Designing a nanobody against queuine tRNA-ribosyltransferase

The target, queuine tRNA-ribosyltransferase: MIHYHGGPITPDTCAMKAWKGRHAFISFAHSGQINLAAEYCQSFALDNGAFTAWKAAGKNKIDWSDYYEFVARWKNHPGFDFAIIPDVIDGGEEENEALLDEWPHGEFFGVPVWHMNESDERFIRLCNEYPRVAIGSCGDYDVKRPNLAVARMKDLIRYVVDAHSQPVTKLHGLRMLNPLIFTKLPLASADSTNVARNIGIDKAWSGAYAPASKETRAALMVERIESHNSPGSLAYCEQRDRFDMQLQLAV

The starting nanobody, numbered sequentially along its chain: QVKLQQSGGGLVQPGGSLRLSCAASESISGIIFQGWYRQAPGNQRELVATIVIGGYLVYADSVKGRFTISRDNAKNTVYLQMNNLEPGDTAVYYCNLVIQIPGGRRDRYWGQGTQVTVSS

Co-folded model of the target and the binder:
């Protein structure tokens, strides 16, 4: 799978260590490093910044026109992979469908968000209509409770796999670049801000010698995350779960 | 090239039934979704029903319990049985086929469309 490392990663020297030859996830809400990402990354994807937009708008309707223009500016760049279609943080399926209807760039450039508390029907329909679908956490399926989130996703992925147990639609895990999650699912890609948030935190290095520089920390954290991968099939994910259960019982 | 030939449709009174058919010109490998969309004048095209490669059937809420999608693999044909038709079901119905190509790319094919009119 593709490992998207979320920005901003400060300072720029840390961003270069994390992103050079790798993949960046650039939020519209904090897009100041996009030129750096476009120059040094193998590829990048765009996040809509929906949480920041929701907080800034208060009770007002969010105008996404500036985001659509931002996507238009970057969608033909050779390093561009995709952009996340706007979603509603505290909304339902109807509000999210309205944002899909508003999206001006088509299903090739845009990735819809399915929230794990939404209907199975919507997931399967989005998998029909888009070549890539992003999975967002919410409520009881929060990624801080990985067992419930993984179980929910496995329930639906089994309906959209081919004869080789491979998903017919590329699945992106939003904020799921966590080995406890993405190693258990056949994801095409995932993102997180783990590097950006933790390079300055000494607790992230408990039980190991902390590197002296943030640049070295950024490089090591990216390497640690990228040493793990998503399996290519749901059947392999389920086989690994049985093996892990057998090891626990054998102790 | 794959060609989708539709048949069925026409004018029916409310509460009536119709069966739409969509025959593919050849046997097709790599099908991941197969189904029906509809478009009423002034509206966007909407999904009515689809068969997923894993066998799961999906219906729009507006047609659940009234419409049934099915497939005959020997005839390369998908069917939409439409029962208890309402004036709101008036639209052009399009069959749709999605094929996954090696390398993860998709091709999407449409039938020519079939008019369904429900009026008293």

All structures and binding effects here are computed predictions, which only experiments could confirm.

1. What does I53T do in CDR2, where the nanobody's Ile53 rests against the target's Asp162? Computed binding goes down, so the start remains the parent sequence. Threonine touches the target's Val161 as well as Asp162, and the contacts leave the decline unexplained.

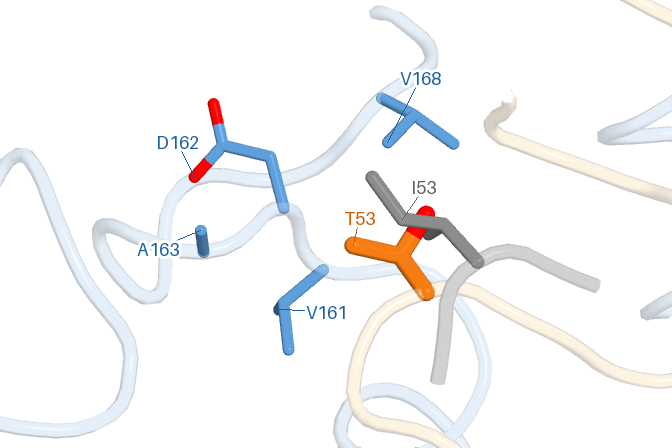
I53T near the target's Val161 and Asp162, with the old side chain gray, the new one orange and target residues blue. Each close-up shows one of several predicted models, with close polar atoms joined by dashes; the text counts only contacts that most of the models share.

2. CDR2's Tyr56 lies against the target's Tyr159, so how does Y56I fare? Computed binding goes down sharply, and no reliable binding position emerges. A branched aliphatic side chain probably cannot supply the broad surface of the ring.

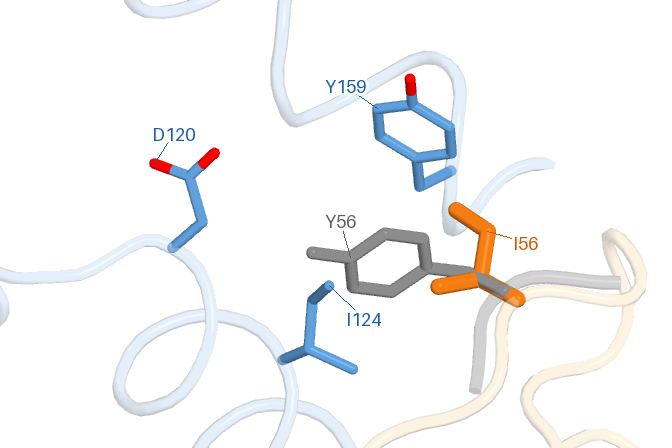
Y56I overlaid on the parent's pose, with the target's Ile124 and Tyr159.

3. Arg108 in CDR3 hydrogen-bonds to the backbone and side chain of the target's Asn128. What follows from R108K? Down goes computed binding, by a wide margin. Lysine bonds to the target's Glu129 backbone instead, and framework Tyr37 loses its bond to Glu129. Arginine's forked hydrogen-bonding tip seems to matter beyond its charge.

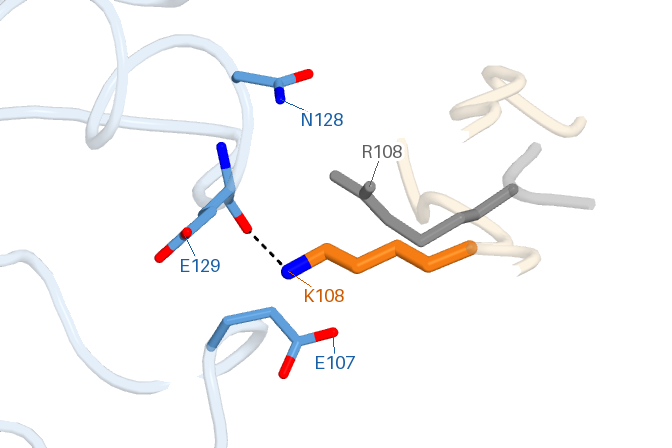
R108K with the target's Asn128 and Glu129.

4. What if I32L, in CDR1 against the target's Val168, accompanies I53T, beside its Asp162? Computed binding goes up, and both replacements enter the parent sequence. Each residue keeps its partner, while the nanobody's Val52 now reaches Val168 and its Arg108 touches Glu129. Since I53T alone was unfavorable, leucine likely makes the difference, perhaps by fitting Val168 better.

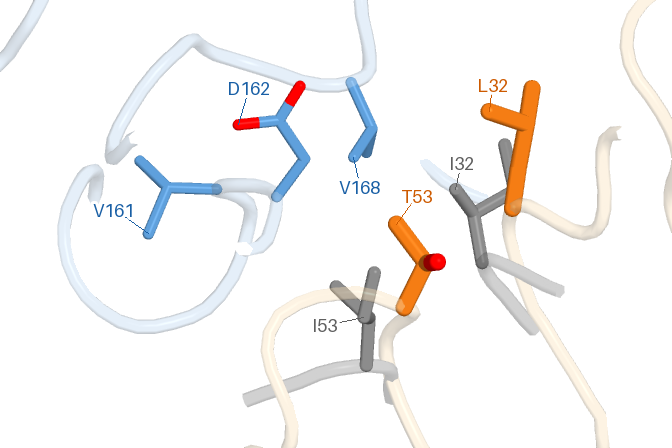
I32L and I53T with the target's Val161, Asp162 and Val168.

5. Leu32 contacts the target's Val168, and CDR2's Thr50 only grazes its Ile124 and Asn128. How do L32V and T50I perform together? They send computed binding far down, leaving the placement uncertain. Valine may be too short, or isoleucine unwelcome beside polar Asn128; this trial cannot separate the two.

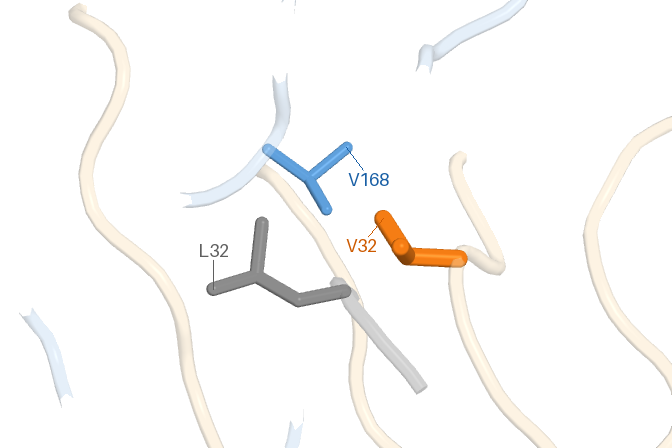
L32V with the target's Val168.

6. CDR2's Gly54 makes a backbone-to-backbone hydrogen bond with the target's Val161, while Tyr56 meets its Arg158 and Tyr159. What comes of G54L with Y56I? Computed binding goes down. Leu54 touches the target's Asp162 and Ala163, and Ile56 keeps only Tyr159. Losing the ring is a plausible cause, given trial 2, but leucine's share is unknown.

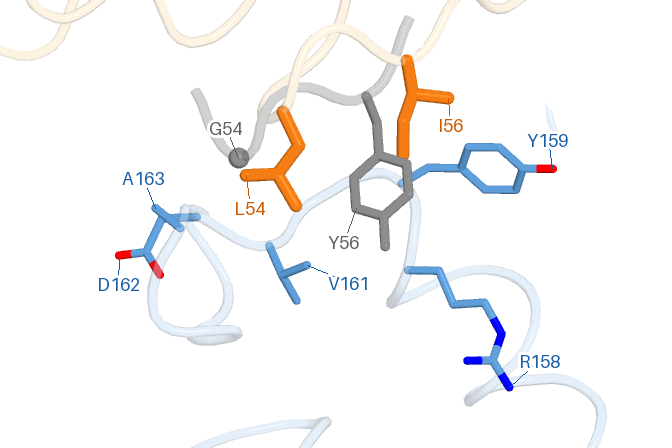
G54L and Y56I with the target's Arg158, Tyr159, Asp162 and Ala163.

7. How about Y56P, at that same contact with the target's Arg158 and Tyr159? The result is a large step down in computed binding. Proline retains Tyr159 but loses Arg158, and several framework contacts shift. It offers less surface than tyrosine and may also strain the backbone.

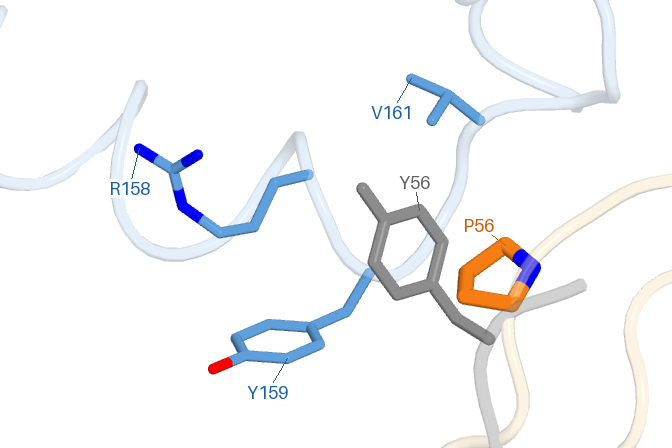
Y56P with the target's Arg158, Tyr159 and Val161.

8. In the present parent sequence, Arg108 bonds to the target's Asn128 and leans on Glu129. What does R108K do here? Computed binding again goes steeply down. Lysine forms a salt bridge with the target's Glu107 and bonds to the Glu129 backbone, but these apparently cannot make up for the lost Asn128 bonds and Tyr37's lost bond to Glu129.

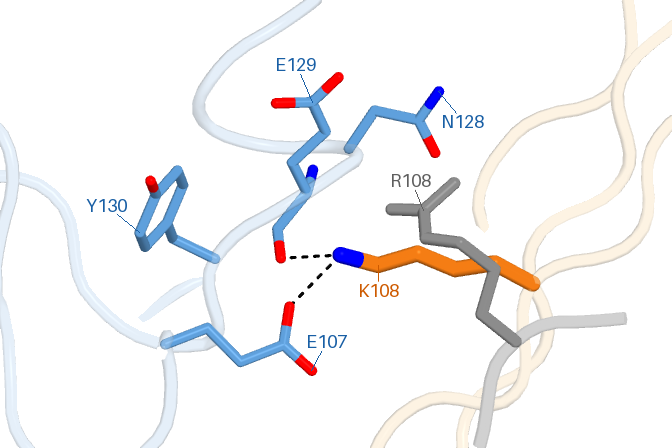
R108K with the target's Glu107, Asn128 and Glu129.

9. And G54S, where glycine's backbone pairs with the target's Val161? This takes computed binding up, and Ser54 joins the parent sequence. Serine bonds to the target's Tyr159 backbone, while the nanobody's Tyr56 gains contact with Ile124, Val58 with Glu121, and Thr50 bonds to Asn128. A small polar side chain may help seat CDR2.

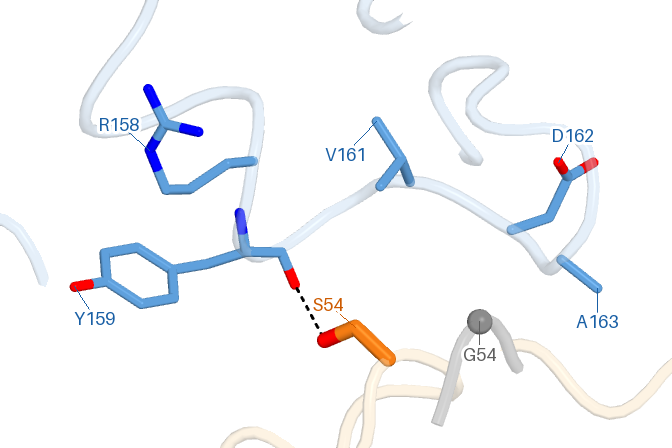
G54S with the target's Tyr159 and Val161.

10. In CDR2, Val52 touches the target's Val160, and Val58 its Glu121 and Ile124. Where do V52T and V58I lead? Computed binding moves down. Thr52 trades Val160 for a bond to the Tyr159 backbone, Ile58 trades Glu121 for Tyr159, and Tyr56 loses Ile124. Lost nonpolar contact may outweigh the new bond, though neither replacement is tested alone.

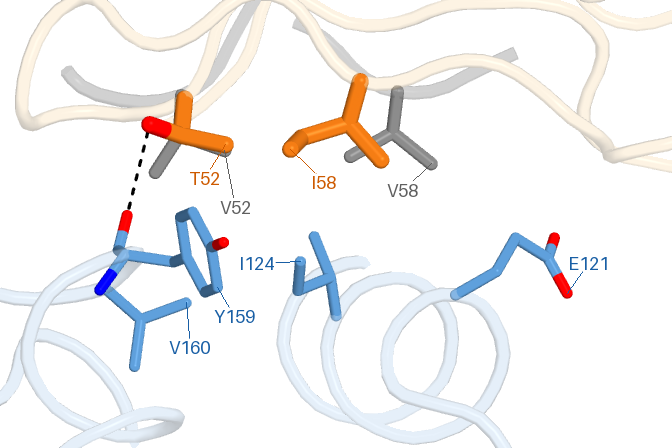
V52T and V58I with the target's Glu121, Ile124, Tyr159 and Val160.

11. Tyr56 now rests on the target's Ile124 and Tyr159, while CDR3's Arg106 touches its Pro131 and bonds to the backbone of Cys127, Asn128 and Tyr130. What happens with Y56D and R106Y? Computed binding goes a long way down, with no dependable arrangement of the complex. Either could be responsible: aspartate brings charge to a largely nonpolar patch, and tyrosine lacks arginine's array of hydrogen-bond donors.

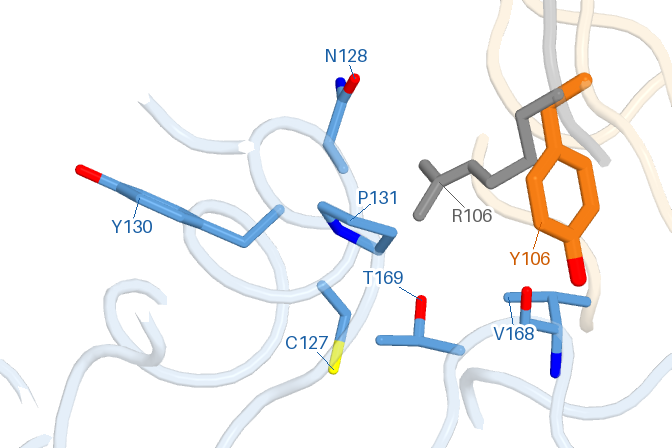
R106Y overlaid on the parent's pose, with the target's Cys127, Asn128, Tyr130 and Pro131.

12. What is the effect of V58L, where valine meets Glu121 and Ile124 on a target helix? Up goes computed binding, and the parent sequence takes Leu58. Leucine keeps both partners and adds the target's Arg125, although Thr50 loses its bond to Asn128. Its longer reach, branching farther from the backbone than valine or isoleucine, probably suits this surface.

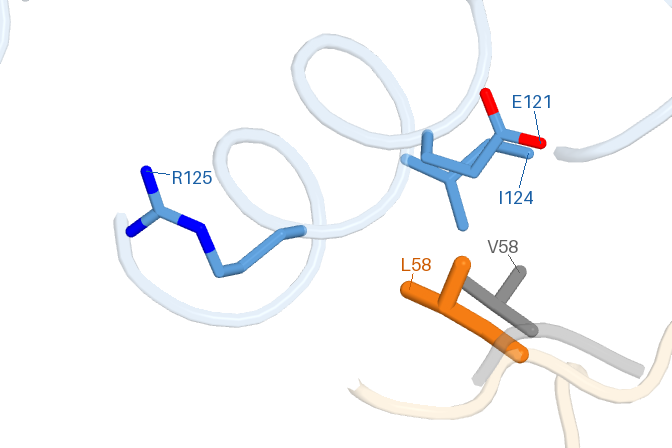
V58L with the target's Glu121, Ile124 and Arg125.

13. CDR1's Phe33 covers the target's Cys127, Asn128 and Val168, and Thr50 just brushes Asn128. How do F33N and T50N compare? Computed binding goes down heavily. Asn33 bonds to the Asn128 backbone, Asn50 finds no lasting partner, and both CDR3 arginines lose some hydrogen bonding. The missing ring is a likely cause, but Asn50 may contribute.

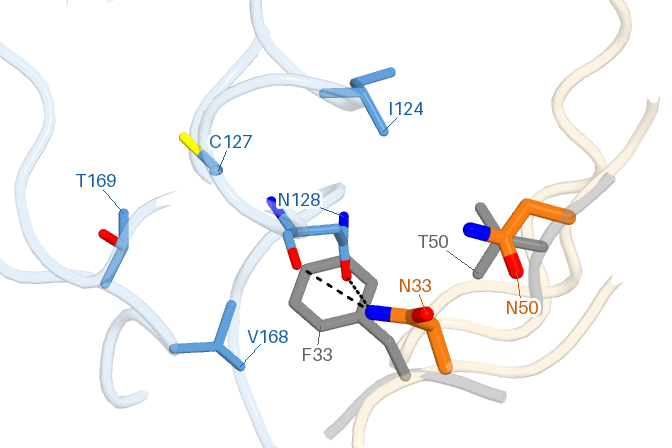
F33N and T50N with the target's Cys127, Asn128 and Val168.

14. What does R108Y make of the site where arginine bonds to the target's Asn128? It brings computed binding down. Tyrosine merely skims the target from Asn128 to Pro131. As with lysine, the missing Asn128 bonds offer a likely explanation.

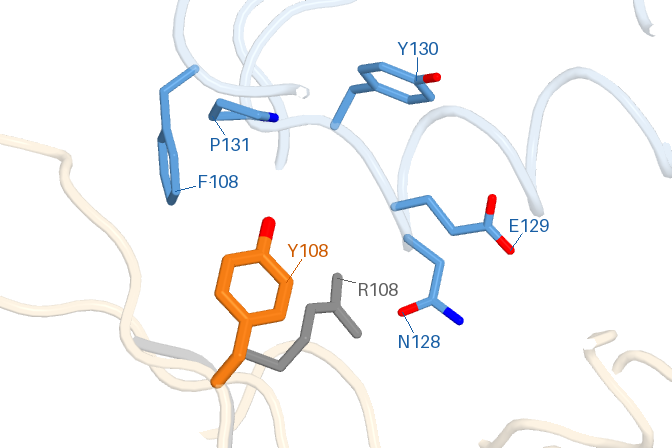
R108Y with the target's Asn128, Glu129, Tyr130 and Pro131.

15. Arg106 now bonds to the target's Thr169 as well as the backbone of Cys127, Asn128 and Tyr130, and still touches Pro131. What does R106Y do alone? Computed binding goes down substantially. Only the Pro131 contact survives, suggesting that arginine's value lies in donating hydrogen bonds to backbone carbonyls at the end of the helix.

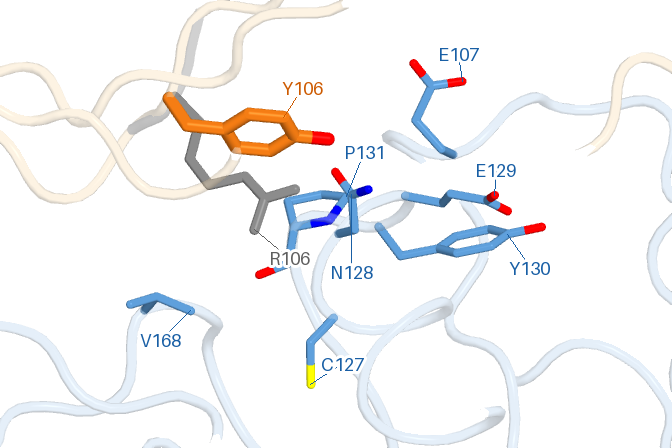
R106Y with the target's Cys127, Asn128, Tyr130 and Pro131.

16. Ser54 bonds to the target's Tyr159 backbone, so what does S54R bring? For computed binding, it is a steep move down. Arginine touches the target's Val161 but loses serine's bond, and Thr53 shifts from Asp162 to the Val161 backbone. The site seems to prefer a compact hydrogen-bonding group.

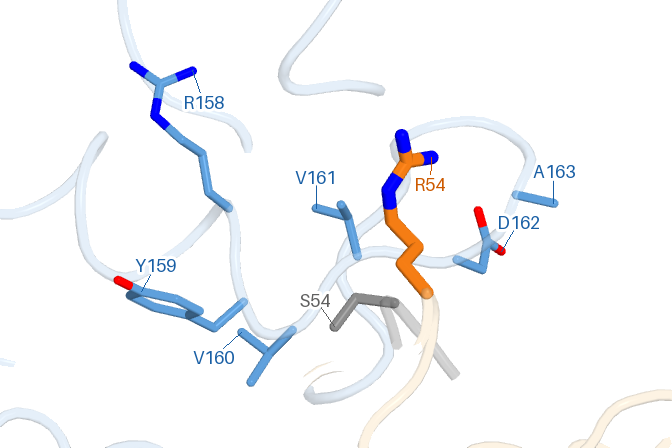
S54R with the target's Tyr159, Val161 and Asp162.

The best design comes from trial 12 and carries I32L, I53T, G54S and V58L. Its computed binding is far above the start's, and its interface is predicted with confidence.

Its sequence is: QVKLQQSGGGLVQPGGSLRLSCAASESISGILFQGWYRQAPGNQRELVATIVTSGYLLYADSVKGRFTISRDNAKNTVYLQMNNLEPGDTAVYYCNLVIQIPGGRRDRYWGQGTQVTVSS

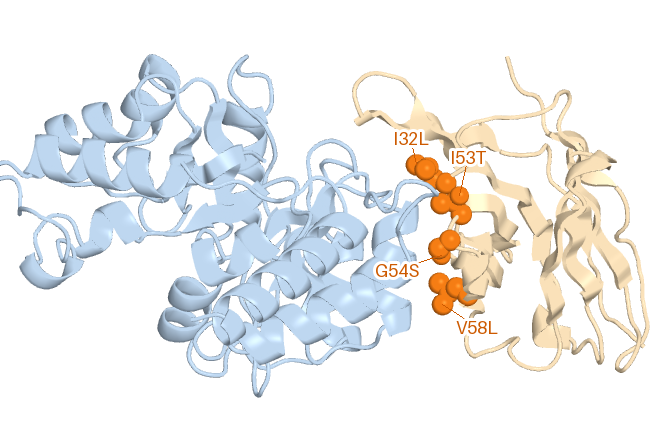
The final complex, with the target pale blue, the nanobody pale orange and side chains that differ from the start as orange spheres.

What does this target want from a binder? The predictions favor arginines at nanobody positions 106 and 108, bonding around the target's Asn128, with framework Tyr37 and Leu47 meeting its Glu129 and Arg125. They favor rings at 33 and 56, against the target's Cys127 and Val168 and its Ile124 and Tyr159 respectively, though the evidence for Phe33 comes from a paired replacement. Leucine suits position 32, beside the target's Val168, and position 58, along the helix from Glu121 to Arg125. Serine suits position 54, bonding to the Tyr159 backbone, while Thr53 is retained without evidence that it helps alone. The predictions argue against lysine or tyrosine at 108, tyrosine at 106, removing either ring, and bulky side chains at 54.